# Fitting a helical minibinder to a basic surface

The binder covered a strongly basic surface of a virion morphogenesis protein from Gammaproteobacteria, where arginine and lysine side chains projected from helices and loops. It was a 63-residue minibinder that met them mostly with acidic side chains on two helices.

Target sequence: MKLTVSVSGDLVLRDQLALLRLDGAQRRRYHRLLGKEVARLSRARIKRQQDLNGQPWPGRKNGRRKMMRKIMRPKHLRIDASSEAVTVTWRSRLMGQIARRQQEGIPERMTAKRAERIHGRPDYQADATPAQAKALIQSGFRVYAGKTKGGKVKTRRVSQRWIRENMTLGQAGLVLRLIGDQPSKQSWDIPLPARSFLGLTPDERASVGQEILTKMTDNAQRRRG

Starting binder: NEEIEELKESIKYFTPLLDAVEDRLDKLDDDGAISEEQYDALEDIIEKAHEEIDDDEDELEEL

Predicted complex (target, then binder):
Amino acid sequence: MKLTVSVSGDLVLRDQLALLRLDGAQRRRYHRLLGKEVARLSRARIKRQQDLNGQPWPGRKNGRRKMMRKIMRPKHLRIDASSEAVTVTWRSRLMGQIARRQQEGIPERMTAKRAERIHGRPDYQADATPAQAKALIQSGFRVYAGKTKGGKVKTRRVSQRWIRENMTLGQAGLVLRLIGDQPSKQSWDIPLPARSFLGLTPDERASVGQEILTKMTDNAQRRRG
Amino acid sequence: NEEIEELKESIKYFTPLLDAVEDRLDKLDDDGAISEEQYDALEDIIEKAHEEIDDDEDELEEL
């Protein structure tokens, strides 16, 4: 389900009365301008890293600001206006789902296949990660250390450093899967703190209608000139 | 009339150029060739350019 914001133009009584004087085309124009202003204010909110209550976004910096700026680009948005309301949403269902998870803090179910599609295929030739090295040690991983005179295989334990220096990511991953005798594909939930951005703050709700009506009046005056 | 045609030509001209600029910015960012500060500055310019195109489209609809 994608993030969708719908706004009626009757935010305050004064604006409702002004809207009654407009014809259907003018009310549609008002709502289109309202949707554009919602998008503009939301982009500014992302730059400031503030939520819909004017408070700083929670949690650690993690680079989400840049990603959210990219998805808010006008070419990705749909602003559908009628005489009665405006809807701001994404043209892409996927971008709308990403936006919704950010705004509401909805945990995302992740699978290995989906992670590869989103983040790309891991470099299996890179060094084993510290997490892989730790897991191998905890699993009792041992390496070949020669043979006895009787032909029996000797093994020894190794350090995490040895694993990172002597094994690739692919090798460590394969061994961990084999030792665990478990499916390598499992789903997991990624926790996501809420970072609300799309919409209007209370202060914005109080003033935005009049700002738009003023803009419409100024435009009409220029066209008459 | 002339005003309508000028707006149509402006929108037709700038829309694909702005799309190309965005694609190039994204490529540079994906490659790690620009800093976060540089990205933000360029994205600010892109946002302003989109606002101009949106304003032109709105004016065209009113004409």
């Amino acid at each position: 389900m994608k993030l969708t914001v719908s706004v009626s133009g009757d935010l305050v009584l004064r604006d409702q009365l002004a809207l009654l004087r407009l014809d259907g085309a003018q009310r549609r124009r008002y709502h289109r301008l309202l949707g554009k202003e919602v998008a503009r204010l939301s982009r500014a909110r992302i730059k400031r890293q503030q939520d819909l209550n004017g408070q700083p976004w929670p949690g650690r910096k993690n680079g989400r600001r840049k990603m959210m700026r990219k998805i808010m680009r006008p070419k990705h948005l749909r602003i559908d206006a009628s005489s009665e309301a405006v809807t701001v949403t994404w043209r892409s269902r996927l971008m709308g789902q990403i936006a919704r998870r950010q705004q509401e803090g909805i945990p995302e179910r992740m699978t290995a296949k989906r992670a590869e599609r989103i983040h790309g295929r891991p470099d299996y030739q890179a060094d084993a990660t510290p997490a892989q090295a730790k897991a191998l040690i905890q699993s009792g991983f041992r390496v070949y250390a020669g043979k006895t005179k009787g032909g029996k295989v000797k093994t020894r334990r190794v350090s995490q450093r040895w694993i990172r220096e002597n094994m690739t990511l692919g090798q460590a991953g394969l061994v961990l899967r084999l030792i665990g005798d478990q499916p390598s594909k499992q789903s997991w939930d990624i926790p996501l703190p809420a970072r609300s951005f799309l919409g209007l703050t209370p202060d914005e709700r109080a003033s935005v209608g009049q700002e738009i009506l003023t803009k419409m009046t100024d435009n009409a005056q220029r066209r008459r000139g | 009339n002339e005003e309508i045609e000028e707006l149509k030509e402006s929108i037709k001209y700038f829309t694909p150029l702005l799309d190309a600029v965005e694609d190039r910015l994204d490529k540079l960012d994906d490659d790690g060739a620009i800093s976060e500060e540089q990205y933000d500055a360029l994205e600010d310019i892109i946002e302003k350019a989109h606002e101009e195109i949106d304003d032109d489209e709105d004016e065209l609809e009113e004409l």

All structures and binding effects were computed, and none was measured. Each trial modified the best design so far, called the template.

## Trial 1: H50->I and D55->W

The H50->I, D55->W variant's affinity was estimated to be lower than the template's. I50 kept the histidine's contact with target P74, but W55 gave up a salt bridge to target K36 and found no lasting partner. That loss may have mattered, although neither change was tested alone.

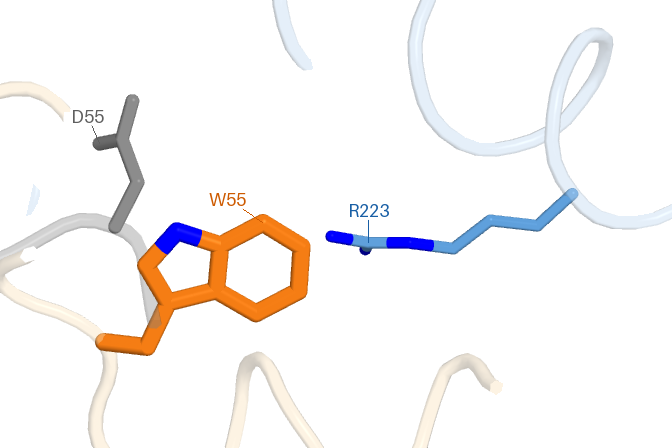
D55->W and target R223, with the old binder superimposed on the new pose, the old side chain gray, the new one orange and target residues blue. Here and below, any dashes link polar atoms that lie close in one sampled model; a bond that most other predictions lack is treated as absent in the text.

## Trial 2: D26->I

Given D26->I, the model expected essentially unaltered binding. In helix 1, a salt bridge to target R73 gave way to nonpolar contact with target K70 and R73. Binder E22 and D23 now paired with R73, perhaps compensating. The template was retained.

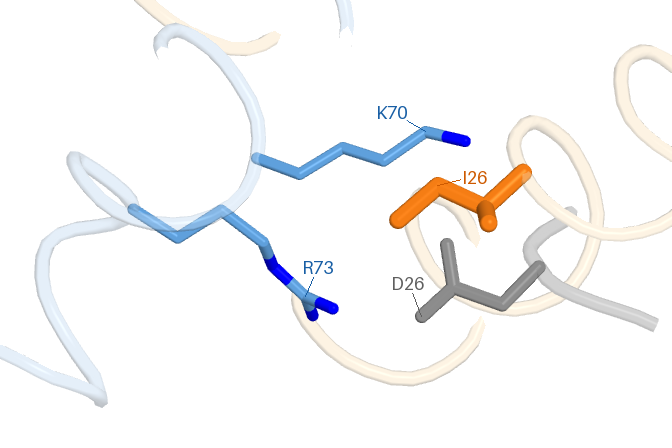
D26->I with target K70 and R73.

## Trial 3: D26->N

D26->N was expected to lower affinity sharply. The model could not place this variant reliably, so its contacts could not explain the result. Asparagine may have failed to replace either aspartate's charge or isoleucine's nonpolar surface.

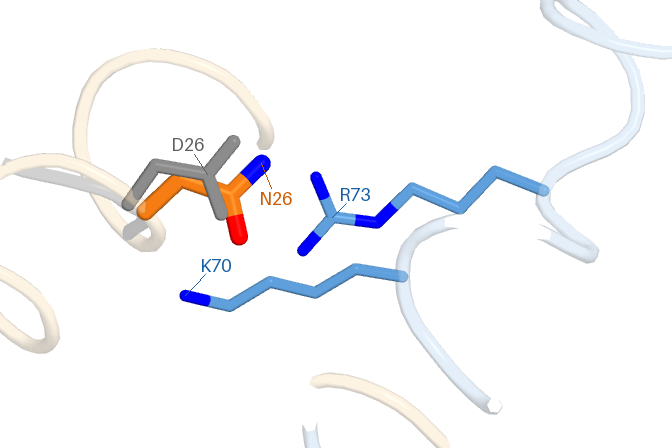
D26->N with target K70 and R73, the variant superimposed on the earlier design's pose.

## Trial 4: E43->N and D54->N

For E43->N with D54->N, predicted binding was roughly flat. In helix 2, N43 replaced a salt bridge to target R73 with a hydrogen bond, while N54 drew away from target K36. New salt bridges from binder E22 and E51 may have offset these losses. Neither change was kept.

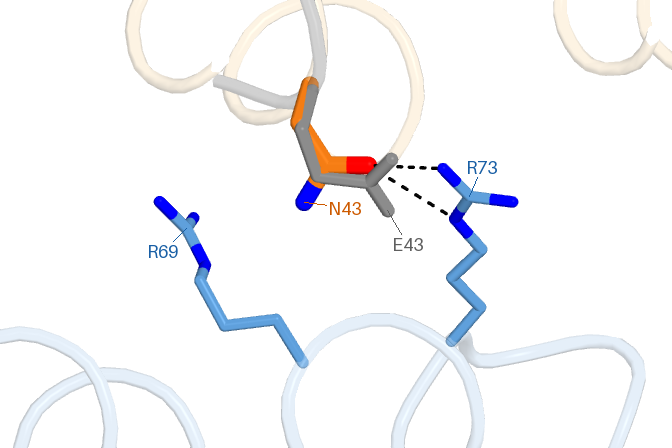
E43->N with target R69 and R73.

## Trial 5: E22->V and D58->E

The affinity of the E22->V, D58->E variant was estimated to fall below the template's. V22 still touched target R73 but could not pair with target K75. The longer E58 kept a salt bridge to target R29 and reached L33 and N219, but lost R32 and K36. Either change could have been responsible.

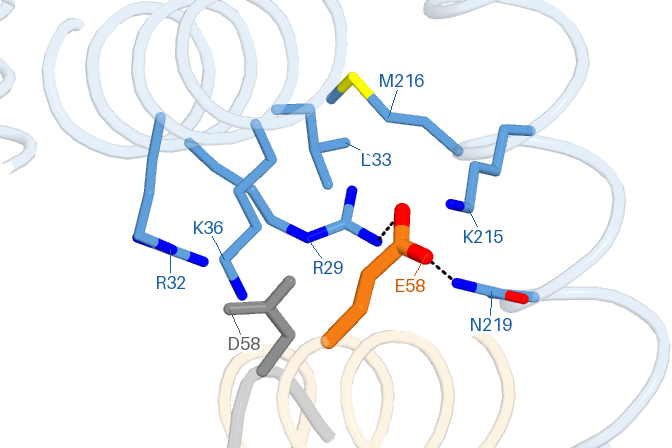
D58->E with target R29, R32, L33, K36 and N219.

## Trial 6: D40->E and E47->D

Given D40->E and E47->D, the model expected diminished binding. Both changes preserved charge but altered reach. Position 40 switched from target R65 and R69 to K66, and position 47 left target R69 to pair with R43 and K47. Binder D29 also changed partners, suggesting a network sensitive to side-chain length.

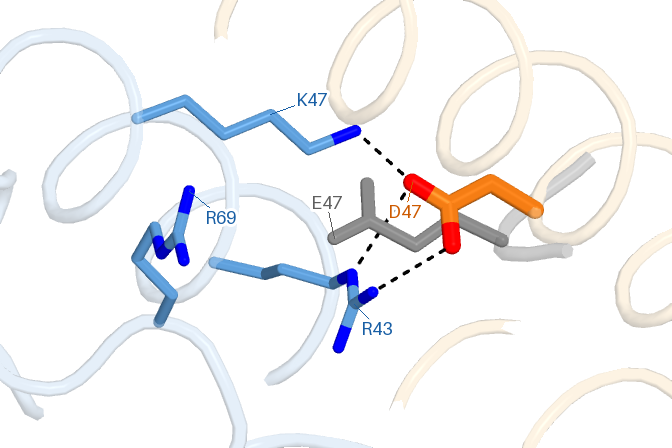
E47->D with target R43, K47 and R69.

## Trial 7: E22->M

E22->M was expected to reduce affinity. Like valine, methionine touched target R73 but lost the salt bridge to target K75. This isolated change suggested that an acid suited position 22, beside these basic residues, better than a nonpolar side chain.

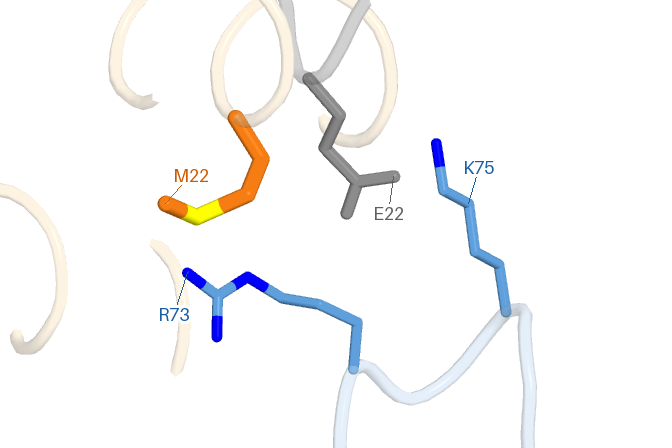
E22->M with target R73 and K75.

## Trial 8: E62->Q

For E62->Q, predicted binding was up. Near the binder's C-terminus, glutamine replaced a salt bridge to target R29 with a hydrogen bond and let go of target R223. Binder D54 and E57 gained salt bridges to target K36, and D55 to target K215. The benefit may have come from this rearrangement. The variant became the template.

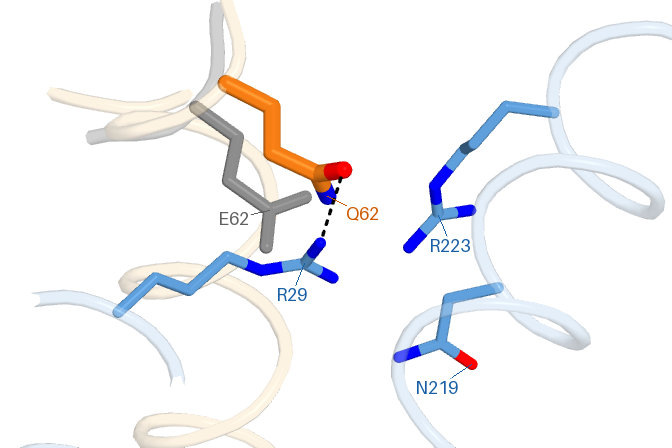
E62->Q with target R29, N219 and R223.

## Trial 9: E47->Y

The E47->Y variant's affinity was estimated to be lower than the new template's. Tyrosine traded a salt bridge to target R43 for contact with R43 and P74. The binder shifted, and its D23 and D40 lost salt bridges to target K75 and R69. The ring's contacts apparently did not repay that cost.

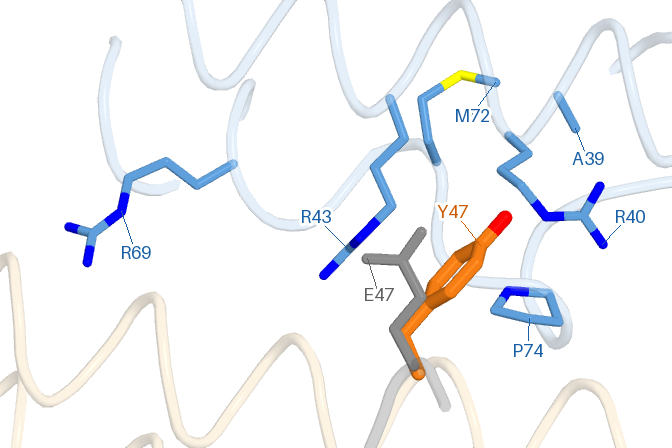
E47->Y with target R43, R69 and P74.

## Trial 10: E61->Q

Given E61->Q, the model expected weaker binding. Glutamate had formed a salt bridge with target R32, which glutamine only grazed. Binder D54 and E57 also lost their pairings with target K36. Unlike its neighbor at 62, this position seemed to need its charge.

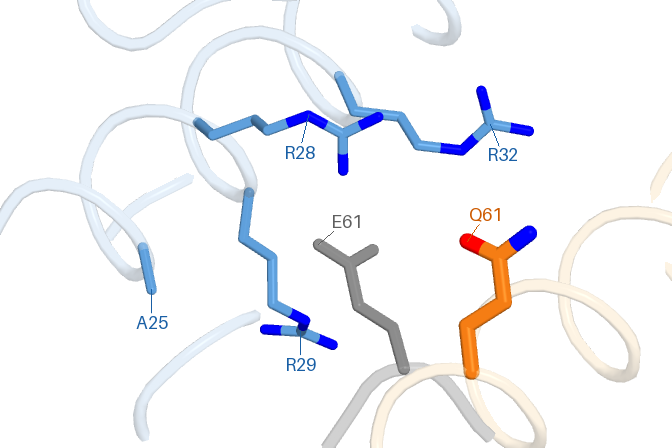
E61->Q with target R28, R29 and R32.

## Trial 11: D40->E and E59->R

D40->E with E59->R was expected to lower affinity greatly. E40 again left target R65 and R69 for K66. At position 59, a salt bridge to target R223 became a close approach between positive charges. Repulsion plausibly added to the damage, but the changes were not separated.

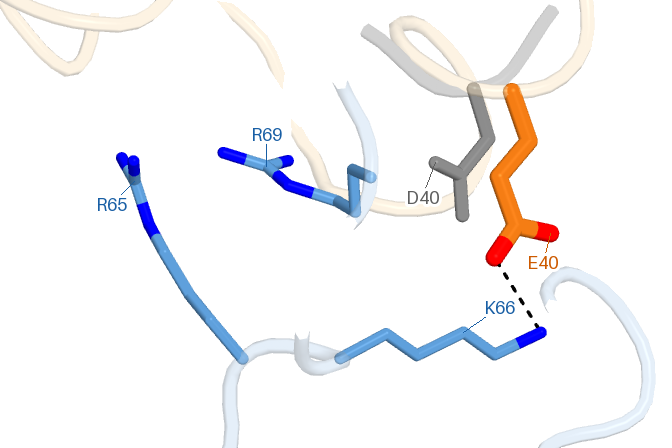
D40->E with target R65, K66 and R69.

## Trial 12: Y39->S and D58->V

For Y39->S with D58->V, predicted binding was far down. Serine lost tyrosine's contact with target K66 and its hydrogen bond to target R73. Valine still touched target L33 but gave up salt bridges to R29 and R32 and a hydrogen bond to N219. Both losses may have contributed.

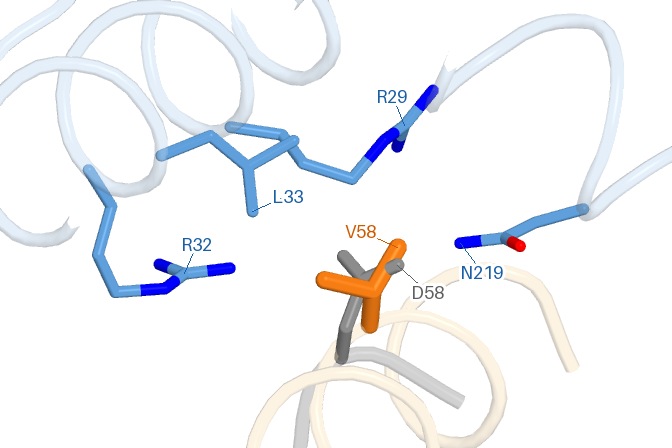
D58->V with target R29, R32, L33 and N219.

## Trial 13: D58->Y and E61->D

The D58->Y, E61->D variant's affinity was estimated to be close to the template's. Y58 lost the aspartate's salt bridges but lay against target L33, K215 and N219, while position 61 switched its pairing from target R32 to R29. Broader contact may have balanced the lost charge. The template stood.

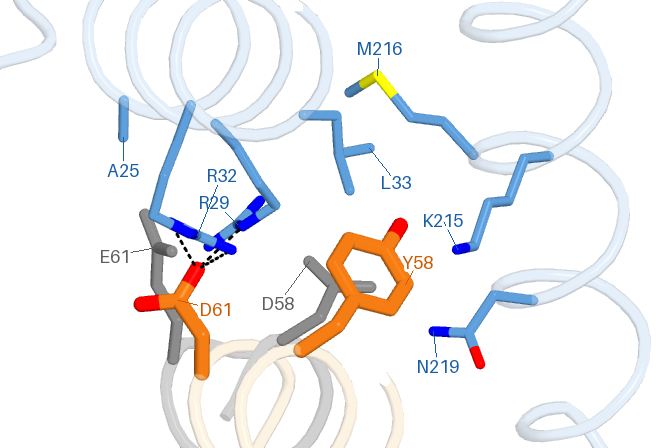
D58->Y and E61->D with target R29, R32, L33, K215 and N219.

## Trial 14: E47->Y and E51->W

Given E47->Y and E51->W, the model expected improved binding. Y47 again exchanged its salt bridge for contact with target R43 and P74, and the binder again shifted. E51 had hardly reached target R40, whereas W51 settled against target K36, A39, P74 and I79, a largely nonpolar patch suited to an indole ring.

Because E47->Y alone had been unfavorable on the same template, the gain pointed to tryptophan, either by itself or in cooperation with tyrosine. Both changes entered the template.

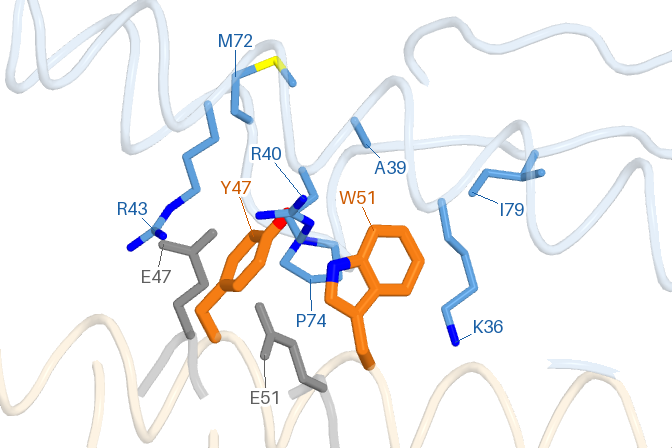
E47->Y and E51->W with target K36, A39, R43, P74 and I79.

## Trial 15: D19->N

D19->N was expected to leave affinity about intact. The helix 1 salt bridge to target K75 faded to a glancing contact, suggesting that it had contributed little. The template kept D19.

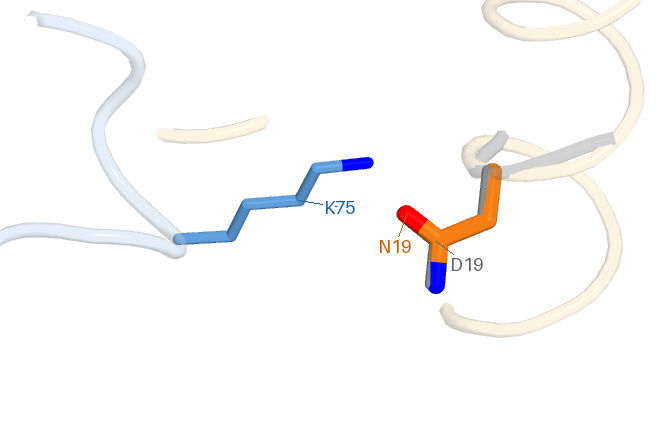
D19->N with target K75.

## Trial 16: D54->H

For D54->H, predicted binding was up. Aspartate had formed salt bridges with target R32 and R91. Histidine hydrogen-bonded to target R32 and the backbone of L77, and rested against P74 and I79. Binder W51 gained contact with target L77, and binder E57 took over R91. A ring with polar nitrogens seemed well matched to this border between nonpolar and charged surface, and the change was kept.

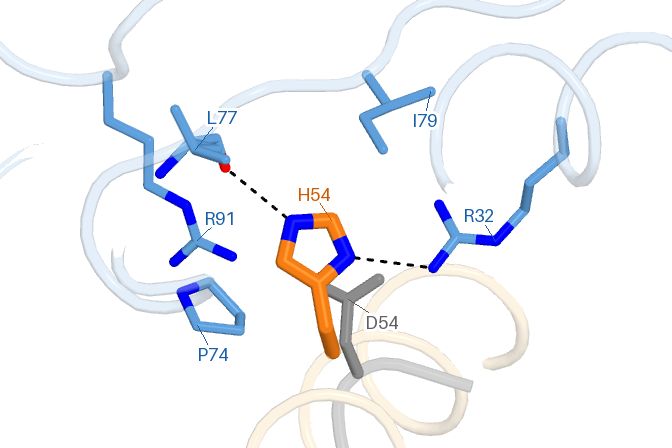
D54->H with target R32, P74, L77, I79 and R91.

## The resulting design

The best design carried E47->Y, E51->W, D54->H and E62->Q. Its predicted binding was far better than that of the starting binder, and its interface was modeled with confidence.

Final binder: NEEIEELKESIKYFTPLLDAVEDRLDKLDDDGAISEEQYDALEDIIYKAHWEIHDDEDELEQL

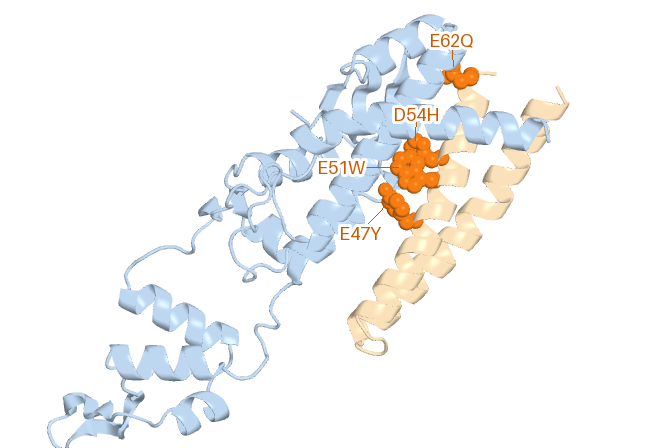
The whole final complex, with the target pale blue, the binder pale orange and the side chains that differ from the start as orange spheres.

## What this target wants from a binder

The predictions favored a cluster of rings on helix 2, flanked by acids. Tryptophan at binder position 51 covered target A39, P74, L77 and I79. Histidine at 54 extended that contact and added hydrogen bonds, while H50 and Y47 adjoined target P74. Y47 was favored only in company with W51.

Around this cluster, binder E22, D26, D29, D40, E43 and D44 met the target's basic residues from R43 to K75, and Y39 hydrogen-bonded to target R73. Binder D55, E57 and D58 engaged target R28, R32, K36 and R91. Not every charge was needed: glutamine was preferred at 62, and asparagine at 19 and isoleucine at 26 were tolerated.

The predictions argued against a nonpolar residue at 22, asparagine at 26 and glutamine at 61. Evidence from paired changes also cautioned, less firmly, against lengthening D40, placing tryptophan at 55, shrinking Y39, putting valine at 58 or setting a positive charge at 59 beside target R223.